The target was a virulence factor from Actinomycetota, or possibly one domain of it. Its binding site lay mainly across a set of strands, bordered by helices and loops.

Target sequence: MSVRRRSGGPAEPQLSVIWWGDIPTQVVASHHADTVRAELHARFSTAVDRAAMRAGLAGSEDYLEQWDRRTKPCGPDLQTEVAAEVARLENDYPSSRLNDIVKAQPASRPPGPPAEQDTA

The starting binder, a 126-residue nanobody: QVQLVESGGGLVQAGGSLRLSCAASGRTSSIYAMGWFRQAQGKEREFVATIILSDGSTYYTNSVKGRFTISRDDATNTVYLQMNSLKPEDTAIYYCAATDSEDPTYLRPKQFYDYWGQGTQVTVSS

Folding the sequences together gives this model.
């Protein structure tokens, strides 16, 4: 049974949201070998770009340090779990809230060494 | 189920070369990109190189451009990292990783990779 084989995926169903700072971008649910993934609306990635530029992190190694994958248990129907979390995040983060998060970024990052140029 | 197994690590003198291999098995048809990350002692795992499997496009972190080459053997679901002109700063555990996220914008953040190998140690002595 693949449950004992934990090298490829979690034994219990899990749902992750991938954040840049306080801005969510993607939802991933997984259980054993099964993975379901959904991107949020484009306004979220746009907000990340704006926040990174405001904080002086665009093109820097510190930009990569702001990514975080936050994981919680979920139900076994991965597609339903992802769709519900996407809907919740889309509803909870209207453009006005995203704008507030962008504006709250501290513009305290000093000019640093040249950032990673490969944006993959 | 995707399983990734690295090989090819070892001890090498500065200026030397190594080739890492990553064999993928299981449900590999959904993989969009495969790549390499590395983790030096006391540091976060960092992006090294990735290849998009459908078109062969390659991406590198700046510190390895011109020295490392990522390639794929289409016949064997194996990805290689040819590492030339090695420096002590390249010393790290190297991890193979794979993602089914089909957006090339997210090939550098480790958080978008769902499948990881066990890692292989590369040590470059000065």
């Amino acid at each position: 049974m693949s449950v004992r084989r934990r090298s490829g995926g979690p034994a219990e169903p899990q749902l992750s949201v991938i954040w840049w700072g306080d801005i969510p971008t993607q939802v991933v649910a997984s259980h054993h070998a099964d993975t379901v993934r959904a991107e949020l609306h484009a306004r979220f990635s746009t907000a990340v770009d704006r926040a990174a530029m405001r904080a002086g992190l665009a093109g820097s190694e510190d930009y990569l340090e702001q990514w975080d994958r936050r994981t919680k248990p979920c139900g076994p129907d991965l597609q339903t779990e992802v769709a519900a979390e996407v809907a919740r995040l889309e509803n909870d983060y209207p453009s006005s809230r995203l704008n507030d998060i962008v504006k709250a970024q501290p513009a305290s990052r000093p000019p640093g060494p040249p950032a990673e140029q490969d944006t993959a | 189920q995707v399983q990734l197994v690295e090989s090819g690590g070892g001890l090498v003198q500065a200026g030397g070369s190594l080739r890492l291999s990553c064999a993928a098995s299981g449900r590999t048809s959904s993989i969009y990109a495969m790549g390499w990350f590395r983790q030096a002692q006391g540091k976060e795992r960092e992006f090294v190189a990735t290849i998009i499997l459908s078109d062969g496009s390659t991406y590198y972190t700046n510190s390895v451009k011109g020295r490392f080459t990522i390639s794929r053997d289409d016949a064997t679901n194996t990805v290689y990292l040819q590492m030339n002109s090695l420096k002590p700063e390249d010393t790290a555990i190297y991890y193979c990783a794979a993602t089914d996220s089909e957006d090339p914008t997210y090939l550098r953040p480790k958080q978008f990779y769902d499948y990881w190998g066990q890692g292989t140690q590369v040590t470059v002595s000065s």

All structures were computed, as was every judgment of whether a mutation helped, harmed or preserved binding; nothing was measured. Numbering runs sequentially along each chain and follows no antibody scheme.

The starting nanobody engaged chiefly through CDR3. Its Tyr106, Pro109, Gln111 and Phe112 gathered around target Trp67, while its Asp100 paired with target Arg37 and its Asp114 with target Arg37 and Arg69. Each variant was made from the best design so far, called the baseline.

The first variant, p.Ser101Asp/p.Pro109Asp, replaced a serine resting against target Arg37 and a proline against target Leu64 and Trp67. It was expected to bind far more weakly than the baseline. No reliable pose emerged. A carboxylate would plausibly suit the proline's nonpolar partners poorly, but the two effects could not be separated.

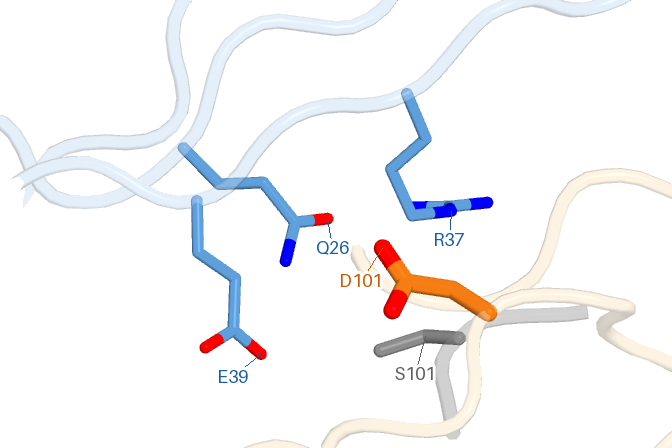
The p.Ser101Asp mutation is laid onto the baseline pose, with the old side chain gray, the new one orange, and target Gln26, Arg37 and Glu39 blue. These views use one predicted model apiece and draw its polar contacts as dashes; the text follows the consensus of the predictions, so the two can differ.

In p.Pro109Phe, an aromatic ring replaced the proline beside target Leu64 and Trp67. This binder was predicted to bind much less avidly than the baseline, and its placement was uncertain. Hydrophobicity alone seemed insufficient, so the proline's compact shape or its restraint on the backbone may have mattered.

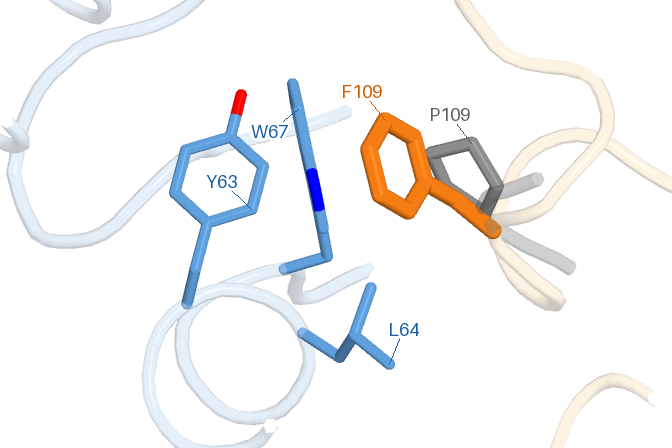
The p.Pro109Phe mutation is shown beside target Tyr63, Leu64 and Trp67.

The p.Asp103Ser/p.Tyr115Met variant changed an aspartate close to target Glu39 and a tyrosine hydrogen-bonded to target Thr35. Owing to these mutations, the modeled complex strengthened, and both entered the baseline. The pose shifted, leaving Ser103 grazing target Glu39 and Met115 without a consistent partner. Relief of repulsion between the two acids was a likely contributor, although neither mutation was tested alone.

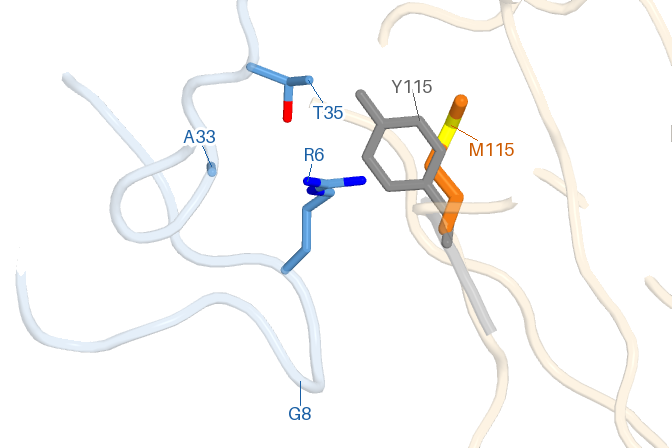
The p.Tyr115Met mutation appears with target Arg6, Gly8, Ala33 and Thr35.

In p.Ser101Glu/p.Met115Tyr, the serine being replaced now hydrogen-bonded to target Gln26 as well as touching Arg37, while the methionine had no lasting contact. Modeling suggested that the pair greatly loosened binding relative to the baseline. It gave no dependable pose. Since the starting binder had accommodated Tyr115, suspicion fell on the larger, charged Glu101.

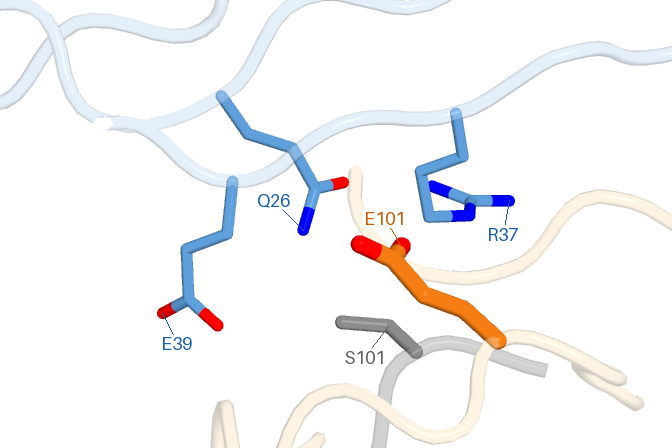
The p.Ser101Glu mutation is overlaid on the baseline pose near target Gln26, Arg37 and Glu39.

The p.Tyr106Lys/p.Pro109Ile variant altered two residues lying against target Trp67, the proline also meeting Leu64. It underperformed the baseline in predicted binding. In a shifted pose, both new side chains still reached target Trp67, but Ile109 lacked the Leu64 contact. Open chains may have fitted this surface less snugly than the rings they replaced.

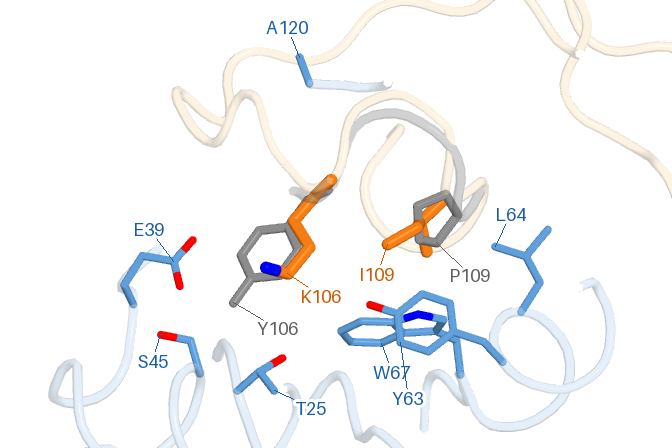
The p.Tyr106Lys/p.Pro109Ile pair is shown with target residues including Thr25, Leu64 and Trp67.

With p.Asp100Ser/p.Pro109Thr, hydroxyl-bearing residues replaced the aspartate salt-bridged to target Arg37 and the proline on target Leu64 and Trp67. The computed interaction suffered badly, and no trustworthy pose was found. Losing the charge pair, the proline's fit, or both could have been responsible.

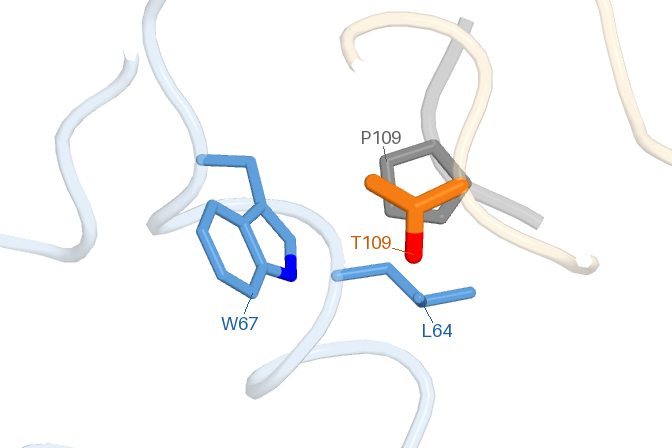
The p.Pro109Thr mutation appears next to target Leu64 and Trp67.

The p.Asp100Ser/p.Thr105Lys variant changed the same partner of target Arg37, along with a threonine that only brushed target Tyr63. It was predicted to outbind the baseline, and both mutations were carried forward. The pose adjusted, with Ser100 hydrogen-bonding to target Arg37 and Lys105 forming a salt bridge with target Asp49. The lysine's reach to this helical acid probably outweighed any cost at position 100, though this pair alone could not establish that.

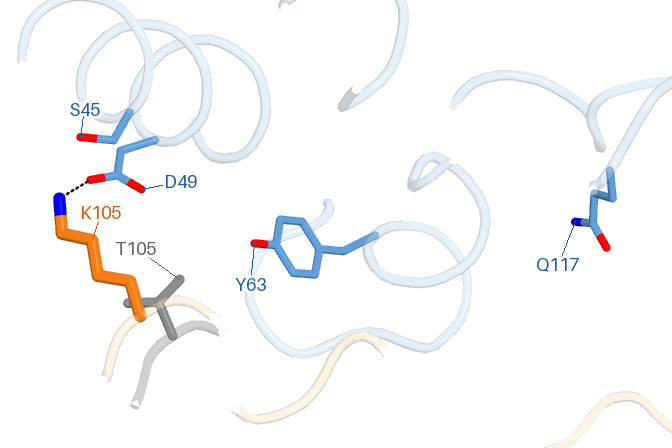
The p.Thr105Lys mutation is shown among target Ser45, Asp49, Tyr63 and Gln117.

In p.Ser103Val/p.Phe112Ile, branched side chains replaced a serine grazing target Glu39 and a phenylalanine nestled against target Ile18, Gln26 and Trp67. The variant was expected to bind much more weakly than the baseline. It could not be placed with confidence. Isoleucine may have failed to cover the surface that the flat ring had occupied, but the valine could also have contributed.

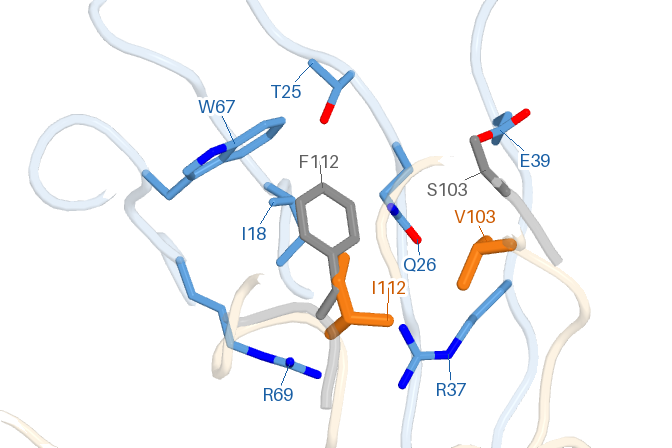
The p.Ser103Val/p.Phe112Ile pair appears with target residues including Ile18, Gln26, Glu39 and Trp67.

The p.Ser103Ala/p.Tyr106Arg variant exchanged the serine near target Glu39 and the tyrosine on target Trp67. It was predicted to bind far less avidly than the baseline. As the binder moved, Ala103 had no stable contact, Arg106 formed a salt bridge with target Glu39, and binder Gln1 met target Ala33. The new charge pair apparently did not compensate for what was lost, most plausibly the aromatic packing.

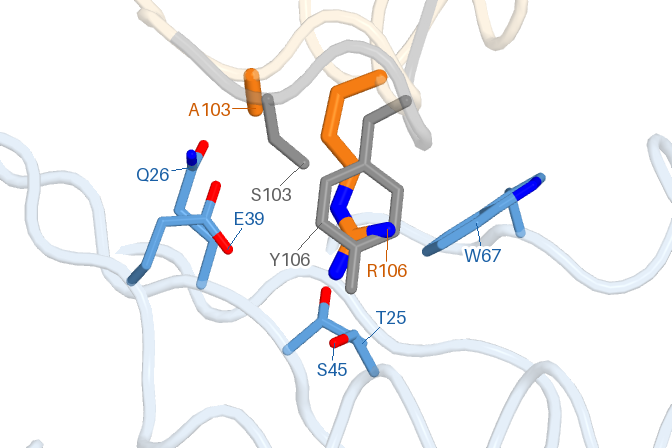
The p.Ser103Ala/p.Tyr106Arg pair is shown near target Thr25, Gln26, Glu39, Ser45 and Trp67.

In p.Ser100Val/p.Ser101Lys, the first serine had hydrogen-bonded to target Arg37, and the second had bonded to target Gln26 while leaning on Arg37. With these mutations, the modeled complex weakened sharply. In the altered pose, Val100 lay against target Arg37, Lys101 skimmed target Glu39, and binder Gln1 gained contact with target Ala33. Both hydrogen bonds were gone, which offered a reasonable explanation.

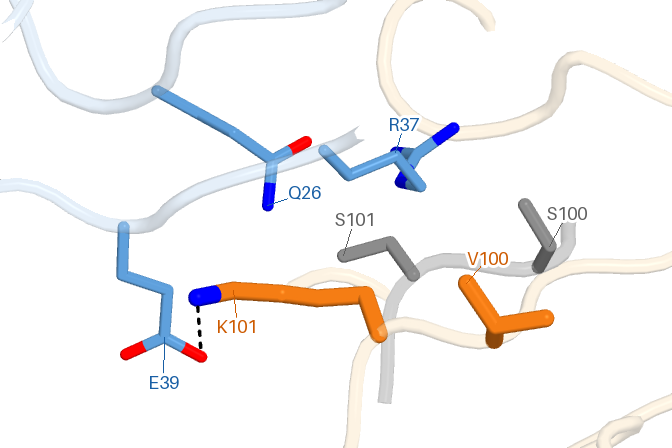
The p.Ser100Val/p.Ser101Lys pair appears beside target Gln26, Arg37 and Glu39.

The p.Ser101Thr mutation added a methyl group to the residue contacting target Gln26 and Arg37. The modeled complex suggested essentially unchanged binding, and the baseline kept its serine. Thr101 hydrogen-bonded to both target residues in a shifted pose. Retaining a small hydroxyl-bearing side chain seemed sufficient, and the added bond brought no evident gain.

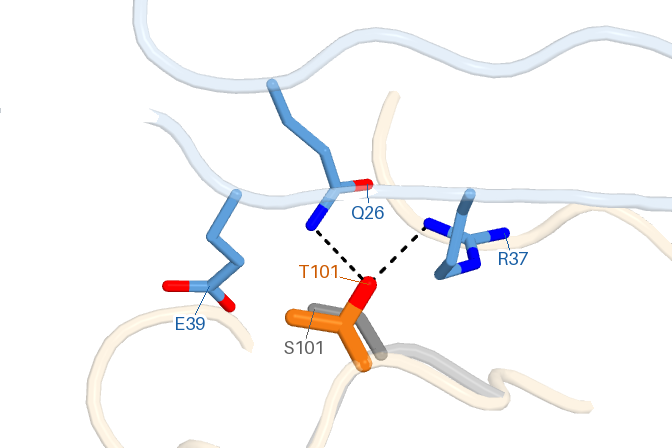
The p.Ser101Thr mutation is shown with target Gln26, Arg37 and Glu39.

The p.Ser101Leu/p.Gln111Val variant replaced that serine beside target Gln26 and Arg37, plus a glutamine lying along target Trp67, Asp68 and Arg69. The glutamine's side chain had hydrogen-bonded to the Trp67 backbone, and its own backbone to Arg69. In predicted binding, the variant fell far short of the baseline. Leu101 still touched target Arg37, and Val111 kept the packing and backbone bond, but both side-chain hydrogen bonds vanished. The pose also moved, separating binder Lys105 from target Asp49 and binder Tyr106 from target Trp67. The lost bonds may therefore have helped align the whole loop.

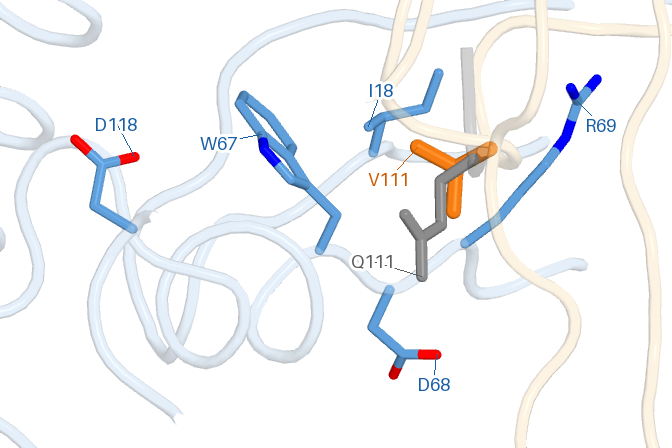
The p.Gln111Val mutation appears among target Ile18, Trp67, Asp68, Arg69 and Asp118.

With p.Arg108Gly/p.Phe112Ala, small residues replaced an arginine lightly touching target Gly59 and Leu64 and the phenylalanine on target Ile18, Gln26 and Trp67. The predicted interaction suffered severely, with no reliable pose. Removal of the ring was the likelier cause, given the earlier result with Ile112, although glycine could also have made the loop too flexible.

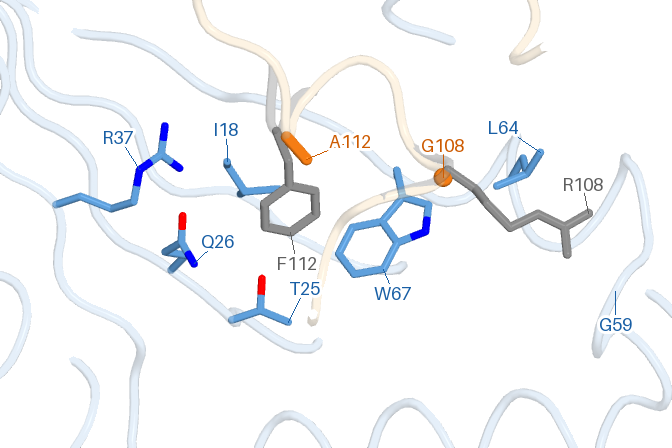
The p.Arg108Gly/p.Phe112Ala pair is laid onto the baseline pose, with target residues including Ile18, Gln26, Leu64 and Trp67.

The p.Tyr106Phe/p.Tyr113Asn variant changed one tyrosine resting on target Trp67 and another in marginal contact with target Arg69. It was expected to bind far more weakly than the baseline, and its position remained unresolved. The contacts did not explain so large a loss; either tyrosine might have supported the shape of CDR3.

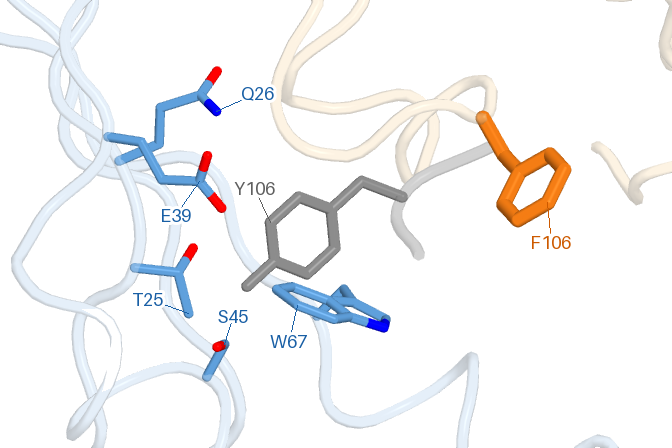
The p.Tyr106Phe mutation is overlaid on the baseline pose near target Thr25, Gln26, Glu39, Ser45 and Trp67.

In p.Ser101Asp/p.Gln111Lys, charged residues replaced the serine bonded to target Gln26 and the glutamine bonded to the backbone of target Trp67. This binder was predicted to bind much less avidly than the baseline. No convincing arrangement emerged. Either charge may have been costly to shield from water at a site previously served by a neutral polar group.

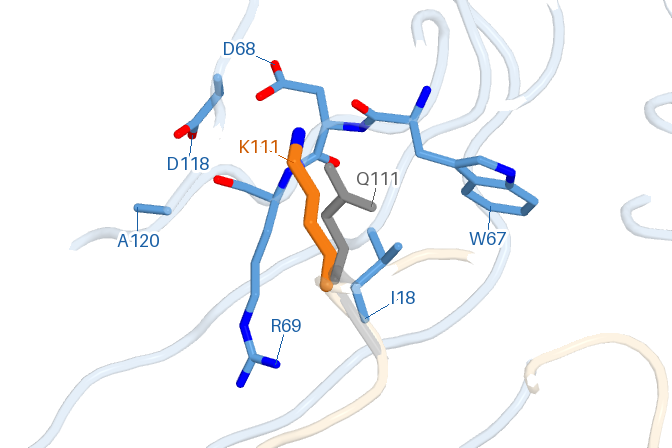
The p.Gln111Lys mutation is laid onto the baseline pose, with target residues including Trp67, Asp68 and Arg69.

The p.Ser100Asp mutation put the starting residue in place of a serine hydrogen-bonded to target Arg37. Owing to this change, the computed complex strengthened, and the variant became the baseline. Asp100 regained its salt bridge with target Arg37, and a shift brought binder Gln1 against target Ala33 and binder Asn62 against target Glu116. A charged partner appeared to suit the arginine better than a hydroxyl. The result also implied that Lys105 had supplied the earlier gain from p.Asp100Ser/p.Thr105Lys.

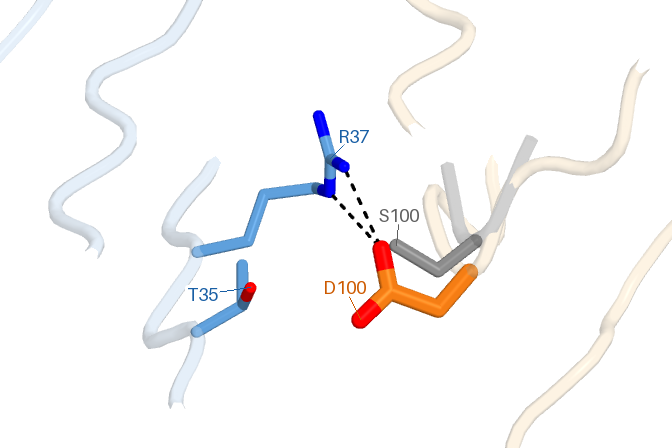
The p.Ser100Asp mutation is shown beside target Thr35 and Arg37.

In p.Pro109Asp, an acid took the place of the proline lying against target Leu64 and Trp67. The modeled complex suggested much looser binding than the baseline's, and no credible pose was obtained. Here the aspartate alone sufficed for a large loss, probably because it set a charge against a nonpolar surface while removing the proline's restraint on the loop.

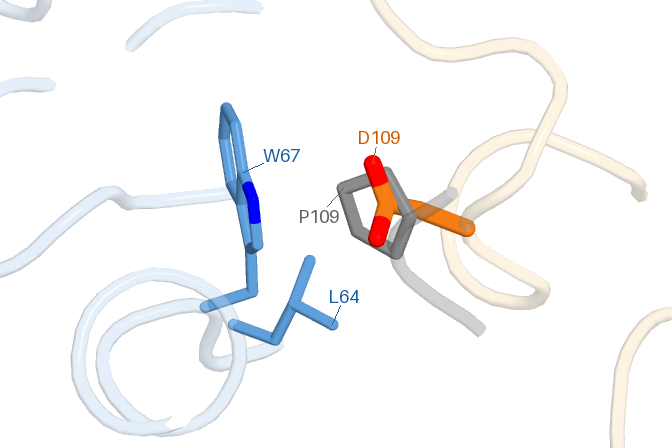
The p.Pro109Asp mutation appears with target Leu64 and Trp67.

The p.Ser101Glu/p.Tyr106Lys variant replaced the serine contacting target Gln26 and Arg37 and a tyrosine now resting on target Thr25 and Trp67. It was predicted to underperform the baseline. In a changed pose, Glu101 kept the serine's contacts and added a salt bridge with target Arg37, but sat close to the like-charged target Glu39. Lys106 paired with that glutamate and gave up the tyrosine's packing. Repulsion and lost packing probably outweighed the new charge pairs.

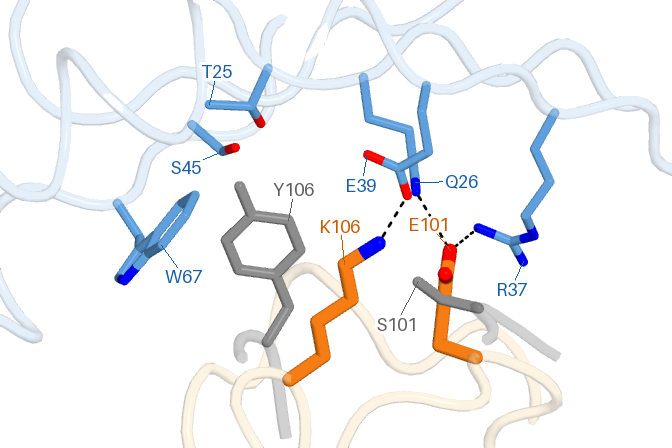
The p.Ser101Glu/p.Tyr106Lys pair is shown with target residues including Gln26, Arg37, Glu39 and Trp67.

The best design overall was the baseline established by p.Ser100Asp, which differed from the starting nanobody by p.Asp103Ser/p.Thr105Lys/p.Tyr115Met. It was predicted to bind far better than the starting design, and its interface was modeled with confidence.

Final sequence: QVQLVESGGGLVQAGGSLRLSCAASGRTSSIYAMGWFRQAQGKEREFVATIILSDGSTYYTNSVKGRFTISRDDATNTVYLQMNSLKPEDTAIYYCAATDSESPKYLRPKQFYDMWGQGTQVTVSS

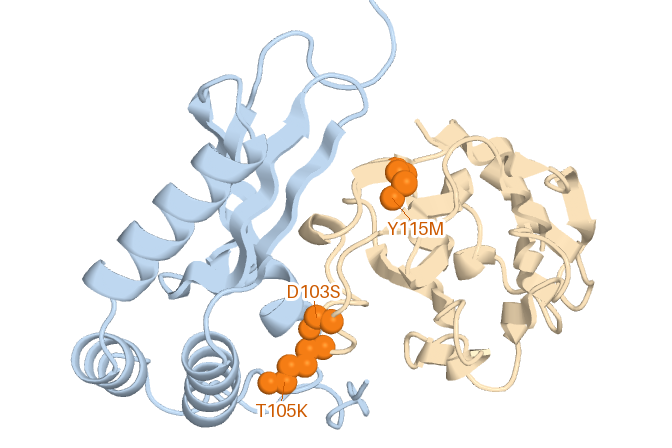
The whole final complex is shown with the target pale blue, the binder pale orange, and the side chains that differ from the start as orange spheres.

The predictions favored a CDR3 that fitted closely around target Trp67, using a tyrosine at binder position 106, a compact proline at 109, a glutamine at 111 to bond with the target backbone, and a phenylalanine at 112. Every variant that altered this group fared worse, though only Pro109 was changed on its own. Around that core, the models preferred complementary charges, with binder Asp100 facing target Arg37 and binder Lys105 reaching target Asp49. Binder Asp114 bridged target Arg37 and Arg69 but was never varied. Small hydroxyl-bearing residues suited the remaining polar contacts: serine or threonine at 101 for target Gln26, and serine at 103, which hydrogen-bonded to target Glu39 in the final complex.

The computed results argued against acids near target Glu39, bulky or charged residues at binder position 101, and all the replacements tried for Pro109. They also disfavored trading aromatic packing on target Trp67 for an extra salt bridge.